# Shaping a minibinder for an RxLR effector candidate

The target is an RxLR effector candidate protein, or possibly one domain of it, from the oomycete family Peronosporaceae. Its site is largely helical and brings together stretches from near both ends of the chain.

Target sequence: MDKQTSRRLVKVTNYALVQVLKAAVTRLRIVEMELGDLELALEDEQEEVESYSDDIDDCHDRIEDINEFVRELEGGTVRTVSDVEAALFEMSEELNEEQKLLKVLGDARASHEQHFEQLHTKSATLEQERLMLVKTRYEICSLFRRNGVFDLVRRRLAVLDPKLL

The starting binder, 91 residues long: SSVRVPLDADAHDIDAAAFSSAVEGAKLVSITEGNLTLSLEVDGDEVIISLTRSESPDGDDDDIEVYFSIRVPLLLIEDAVEDLERQRARR

Predicted starting complex, target first:
Amino acid sequence: MDKQTSRRLVKVTNYALVQVLKAAVTRLRIVEMELGDLELALEDEQEEVESYSDDIDDCHDRIEDINEFVRELEGGTVRTVSDVEAALFEMSEELNEEQKLLKVLGDARASHEQHFEQLHTKSATLEQERLMLVKTRYEICSLFRRNGVFDLVRRRLAVLDPKLL
Amino acid sequence: SSVRVPLDADAHDIDAAAFSSAVEGAKLVSITEGNLTLSLEVDGDEVIISLTRSESPDGDDDDIEVYFSIRVPLLLIEDAVEDLERQRARR
Repeated sequence: MDKQTSRRLVKVTNYALVQVLKAAVTRLRIVEMELGDLELALEDEQEEVESYSDDIDDCHDRIEDINEFVRELEGGTVRTVSDVEAALFEMSEELNEEQKLLKVLGDARASHEQHFEQLHTKSATLEQERLMLVKTRYEICSLFRRNGVFDLVRRRLAVLDPKLL
Repeated sequence: SSVRVPLDADAHDIDAAAFSSAVEGAKLVSITEGNLTLSLEVDGDEVIISLTRSESPDGDDDDIEVYFSIRVPLLLIEDAVEDLERQRARR
């Protein structure tokens, strides 16, 4: 630095860089915490989707059983006409209830699938922010090392939070 | 270049004005003392922070030495302004 250089402007410059570094590290901690929370939420949503998929499969199996029994009733049983008509009516009511359940389960799974995609998009956005903050921290710390002031900056920031750097 | 810069809270009033101007949409904010210039230039969602020295007494652009130039996200300038305003409220 030229001997004619203002010490006030050098102080201003250093203070500005420290404030940006502090902001970057503080925000980075928040982003990393939120990414951890999103990882857990994504796992929970995937478990919900899998659970509803299992329930939907069970519902389809019950529908297949009903359809098989209806084919047996229509295909030549020894039952009376009155008994066959009563059984077919019961099966039609059961089929209707299973189809209603299938719609409810399908709607619930779709809702969880959509929420999973929203969380995944948010996670990708936060990961981009994390990379930007890591770059900013690296560039400012590298500048301080080049100028021989890094240990002083680290000690000052450690008073505020020992884990910042 | 090798510049040893003390950390000093006395300088933060100037920093607050420069940071606030960048947040409020000034395209370029410059502070010059002697032949040193500190610049904050807004470029989209980033701010270019630079420290330059003019070797000419007249400030001729032909003789400018760049001590550093870094790009930082504008959102960090906004966060720094909020922190500086909290610090000022405590004084």

Every structure and every effect on binding here comes from computation rather than experiment. Each candidate makes one change to the parent, the best binder so far.

## The binder's first helix and strand

Candidate 1 changes F to K at position 19, in the first helix. The starting binder has no reliable placement on the target, so its contacts are unknown. Is this change favourable or unfavourable for binding?

Prediction: Unfavourable. The placement remains uncertain, leaving no contacts to explain why.

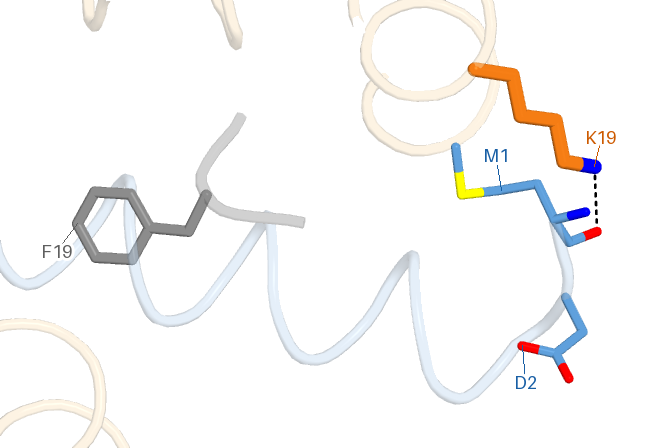
F to K at position 19 near target M1 and D2, with the old side chain gray, the new one orange and target residues blue. Each close-up shows one of several predicted models, with close polar atoms joined by dashes; the discussion ignores those that don't recur across predictions.

Candidate 2 changes V to Y at position 5, in the first strand, where contacts are likewise unknown. Does it outperform the parent?

Prediction: Yes, and it becomes the parent. The binder now takes a definite position, with Y5 against target V10. The larger aromatic side chain may supply surface that helps it settle.

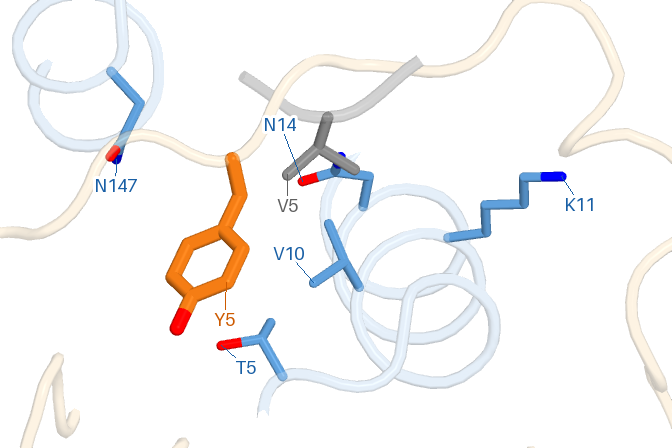
V to Y at position 5, with target T5, V10, K11, N14 and N147.

## The second helix and a loop

Candidate 3 changes D to K at position 79, a second-helix residue that grazes target A23. What would you expect this to do to binding strength?

Prediction: Probably nothing, and the parent stays. K79 rests against A23, but binder D8 and D83 lose their salt bridges to target K11 and K22, respectively. Gains and losses may cancel.

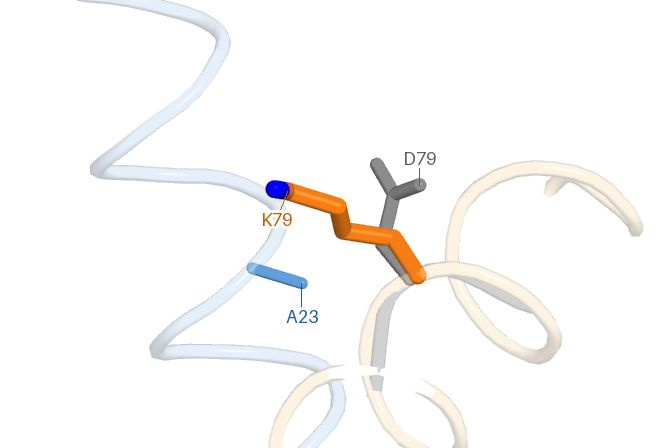
D to K at position 79, with target A23.

Candidate 4 changes N to I at position 35, a loop residue without lasting target contact. Is binding better or worse?

Prediction: Worse. I35 makes no lasting contact either. The first helix gains contacts with target V12 and Y15, while binder D8 loses its salt bridge. Branched isoleucine may suit the loop's shape less well than asparagine.

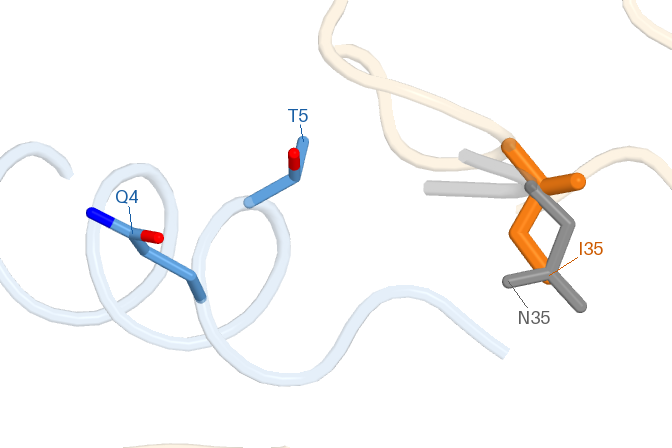
N to I at position 35, with target Q4 and T5.

## The strands and the loop before the first helix

Candidate 5 changes P to F at position 73, in the fifth strand, where proline meets target M132. Where does it stand relative to the parent?

Prediction: Far behind, with no dependable bound arrangement. Phenylalanine may be too bulky here, or the backbone may need proline's rigidity.

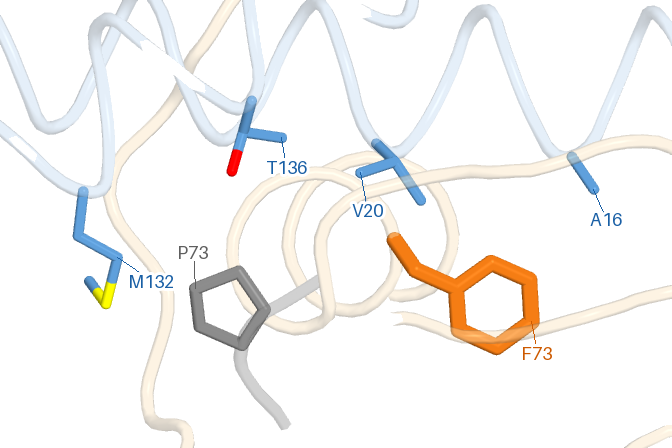
P to F at position 73, overlaid with target A16, V20, M132 and T136.

Candidate 6 changes R to N at position 4. This first-strand arginine lies against target N147 and shares a backbone hydrogen bond with it. Does the change impair binding?

Prediction: Yes, and the binder's placement becomes uncertain. Asparagine can also form backbone hydrogen bonds, so the loss may reflect arginine's reach or charge.

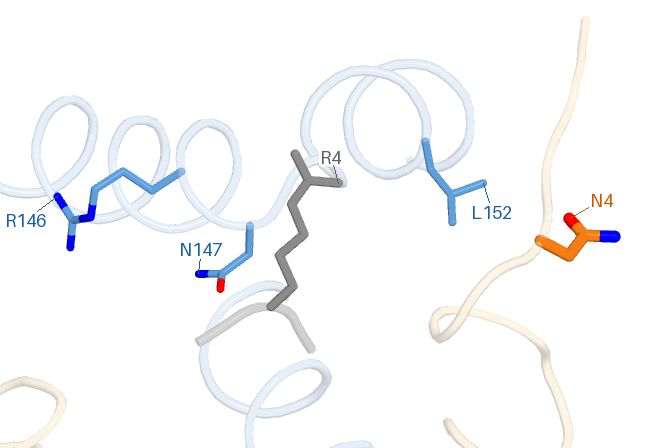
R to N at position 4, overlaid with target R146, N147 and L152.

Candidate 7 changes I to V at position 70, which sits in the fifth strand against target I140 and L143. Is that favourable or unfavourable?

Prediction: Unfavourable. No clear binding position emerges. Valine is just one carbon smaller, which suggests this nonpolar patch needs to be well filled.

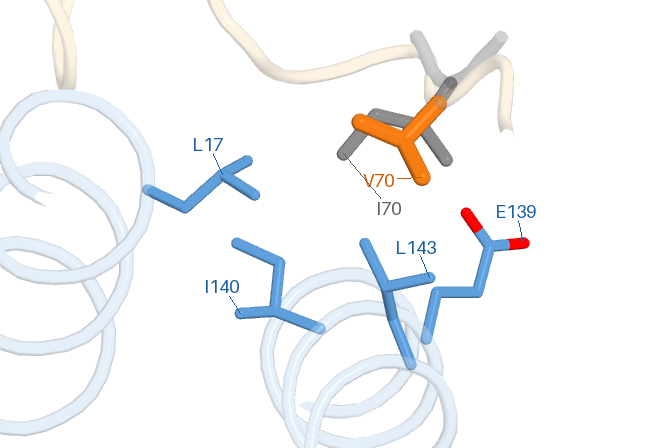
I to V at position 70, with target L17, E139, I140 and L143.

Candidate 8 changes D to I at position 8, a loop residue that touches target K11 and forms a salt bridge with it. Does this candidate outperform the parent?

Prediction: No, it underperforms. I8 meets target V18 and R156, and binder I14 reaches target Y15. The new packing apparently fails to make up for losing aspartate.

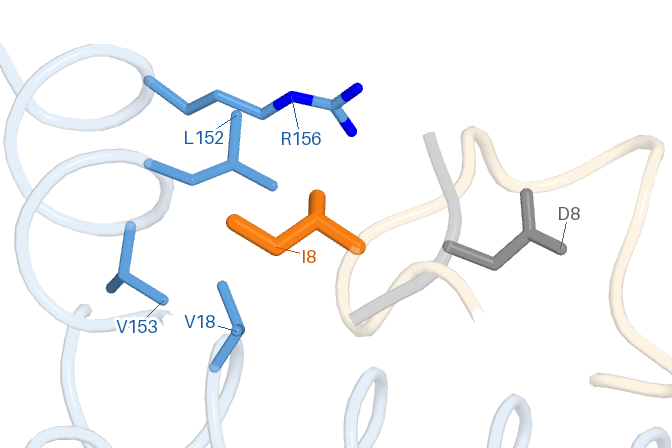
D to I at position 8, overlaid with target V18, L152, V153 and R156.

Candidate 9 changes L to I at position 38, in the third strand, where leucine nestles against target L9, V12 and T13. What, if anything, happens to binding strength?

Prediction: It probably weakens greatly, and the binder can no longer be placed reliably. Isoleucine matches leucine in size but branches nearer the backbone, so shape is the likely issue.

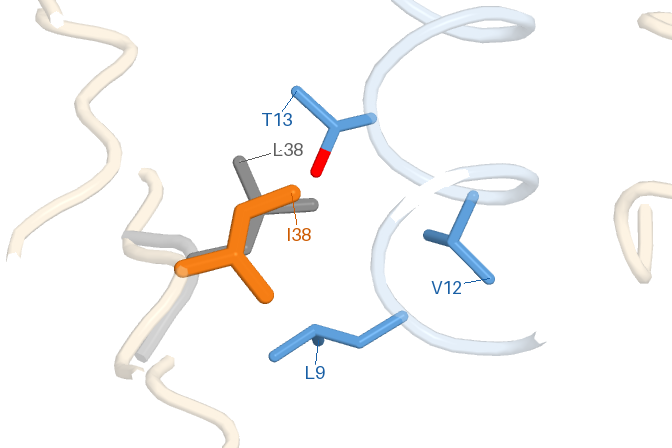
L to I at position 38, with target L9, V12 and T13.

## The second helix and second strand

Candidate 10 changes L to V at position 76, in the second helix. The leucine contacts target V20, A23, A24, L133 and T136. Does the binder fare better or worse?

Prediction: Far better, making this the parent. V76 keeps V20, A23 and A24 but gives up L133 and T136, while binder I77 gains contact with V20. A smaller side chain may let the helix sit more comfortably.

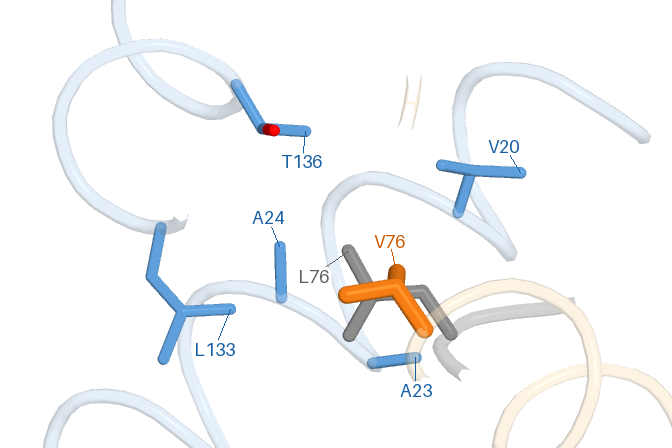
L to V at position 76, with target V20, A23, A24, L133 and T136.

Candidate 11 changes E to I at position 33. This second-strand glutamate forms a salt bridge with target R8 and leans on target L9. Where does the candidate stand against the parent?

Prediction: Far behind, without a trustworthy placement. Isoleucine offers nonpolar surface, but probably cannot replace glutamate's charged, hydrogen-bonding tip.

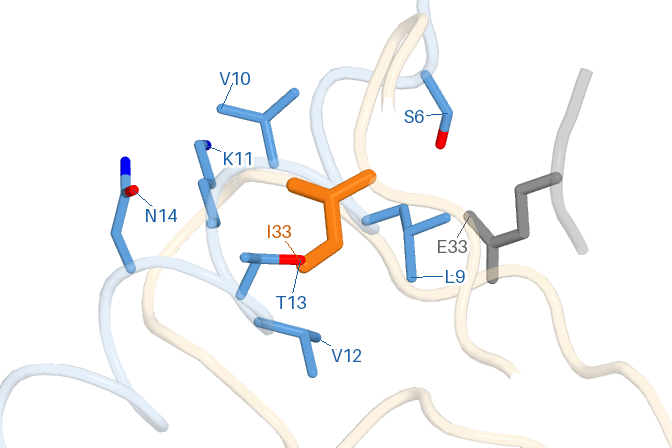
E to I at position 33, overlaid with target residues including S6, L9 and V12.

Candidate 12 changes E to D at position 33, replacing the same partner of target R8 and L9. Does this impair binding?

Prediction: Yes, severely. The binder shifts, and D33 pairs with target R146 instead. Taken with the isoleucine result, this suggests that both length and polarity matter here.

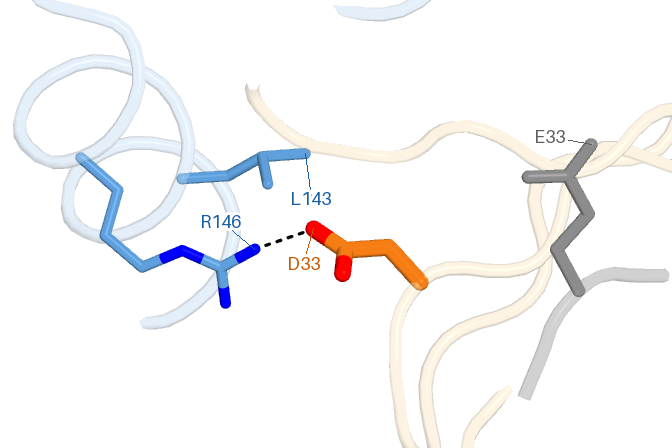
E to D at position 33, overlaid with target L143 and R146.

## Along the first helix

Candidate 13 changes A to D at position 11, where alanine only brushes target K11 and R156. Is the change favourable or unfavourable?

Prediction: Neither; it looks neutral and is not kept. D11 finds no stable partner on the target, so its charge seems to add little.

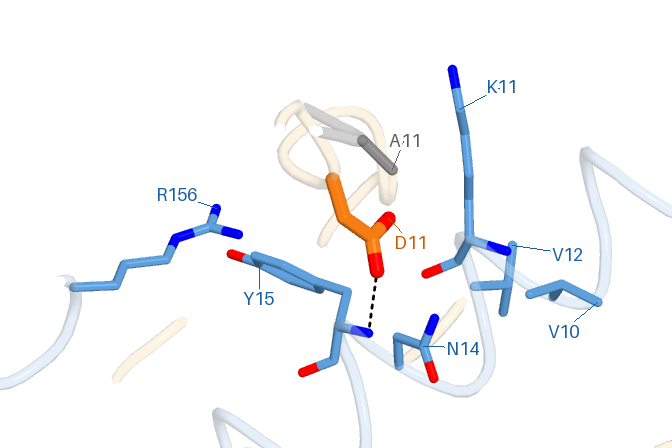
A to D at position 11, with target residues including K11, V12, Y15 and R156.

Candidate 14 changes D to V at position 15, where aspartate makes a salt bridge with target R8. Does it outperform the parent?

Prediction: Yes, and it takes over as parent. The binder shifts, setting V15 against target Y15 and A16, and binder L7 against target R8, L9 and V12. Binder E33 loses its bridge to R8, while binder L38 and I77 ease away from target L9 and V20, respectively. The added nonpolar packing plausibly outweighs these losses.

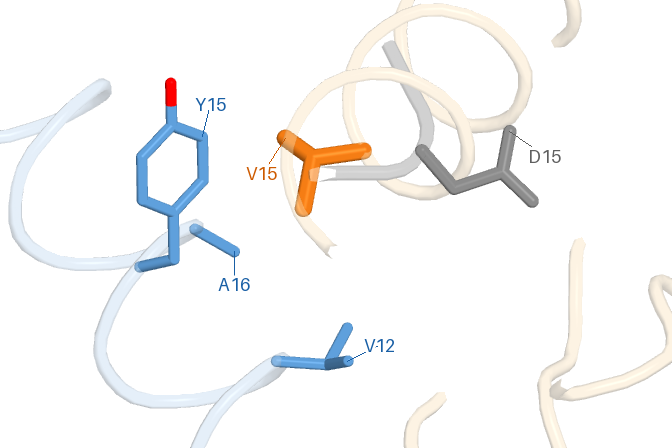
D to V at position 15, overlaid with target V12, Y15 and A16.

## The second helix and fifth strand

Candidate 15 changes I to R at position 77, a second-helix residue that now just skims target V20. What would you expect for binding strength?

Prediction: It probably weakens. R77 holds no lasting target contact, and binder L51 parts from target L9. A long, charged side chain may disturb the binder's seating.

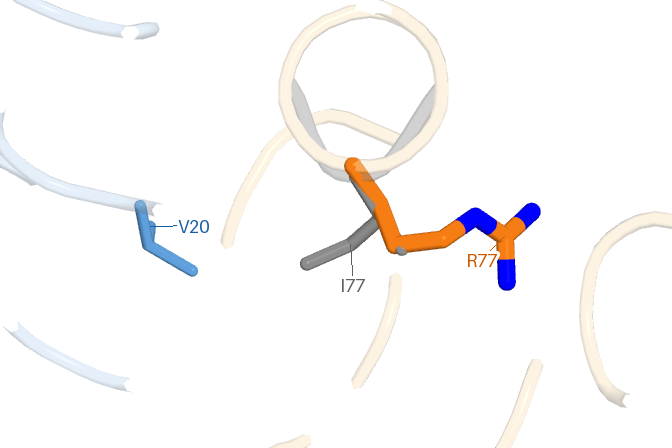
I to R at position 77, with target V20.

Candidate 16 changes I to G at position 70, where the fifth strand now presses against target E139, I140 and L143. Is binding better or worse?

Prediction: Worse. Glycine loses those contacts, although binder P73 gains one with target T136. As with valine, less bulk probably leaves the patch underfilled, and glycine may also loosen the strand.

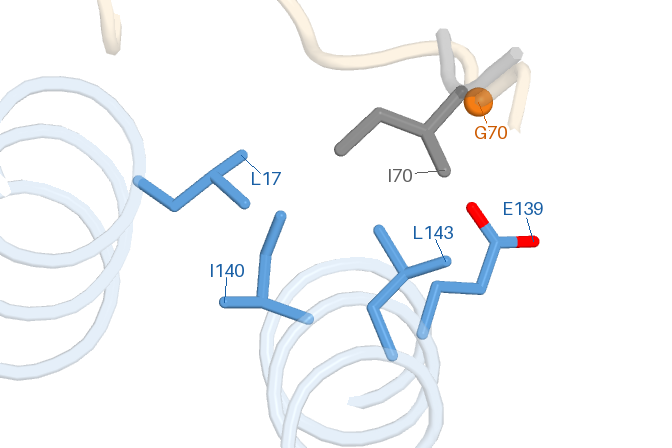
I to G at position 70, with target L17, E139, I140 and L143.

Candidate 17 changes Q to G at position 87, a second-helix residue that hydrogen-bonds to target Y15 and Q19. Where does it stand relative to the parent?

Prediction: About level, so the parent stays. The hydrogen bonds disappear, as does the bridge from binder D83 to target K22. Such polar contacts may contribute little because water competes for them.

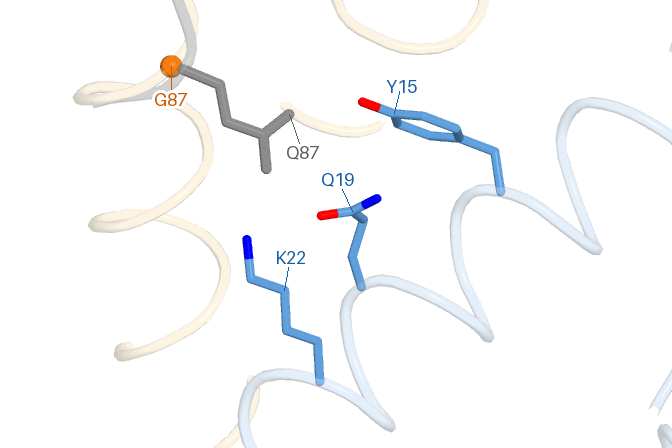
Q to G at position 87, with target Y15, Q19 and K22.

## The whole interface

The best design is candidate 14, predicted to bind far better than the start. It carries V to Y at position 5, L to V at position 76 and D to V at position 15.

Final sequence: SSVRYPLDADAHDIVAAAFSSAVEGAKLVSITEGNLTLSLEVDGDEVIISLTRSESPDGDDDDIEVYFSIRVPLLVIEDAVEDLERQRARR

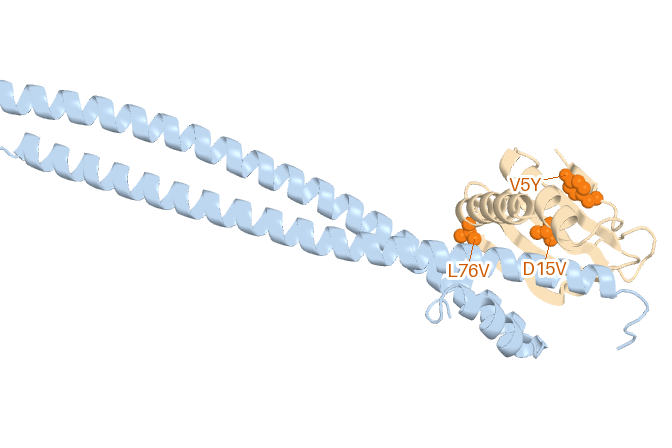
The final complex, with the target pale blue, the binder pale orange and side chains that differ from the start as orange spheres.

The predictions favor a well-fitted nonpolar face against the target's helices. On the binder's helices, that means compact valines: position 15 against target Y15 and A16, and position 76 against target V20, A23 and A24. On its strands, they favor leucine at 38 beside target T13 and the full bulk of isoleucine at 70 against target I140 and L143. Position 33 prefers glutamate, which in the final model hydrogen-bonds to the backbone of target L9. Tyrosine is favored at 5, although it is not among the final model's main contacts.

The same predictions argue against shrinking binder position 70, shortening 33, altering the branching at 38, placing a bulky aromatic at 73, or putting positive charge at 19 or 77. They also favor keeping binder R4 and the polar loop residues D8 and N35. Positions 11, 79 and 87 tolerate the changes tried, which suggests that side-chain fit is a better guide here than simply adding contacts.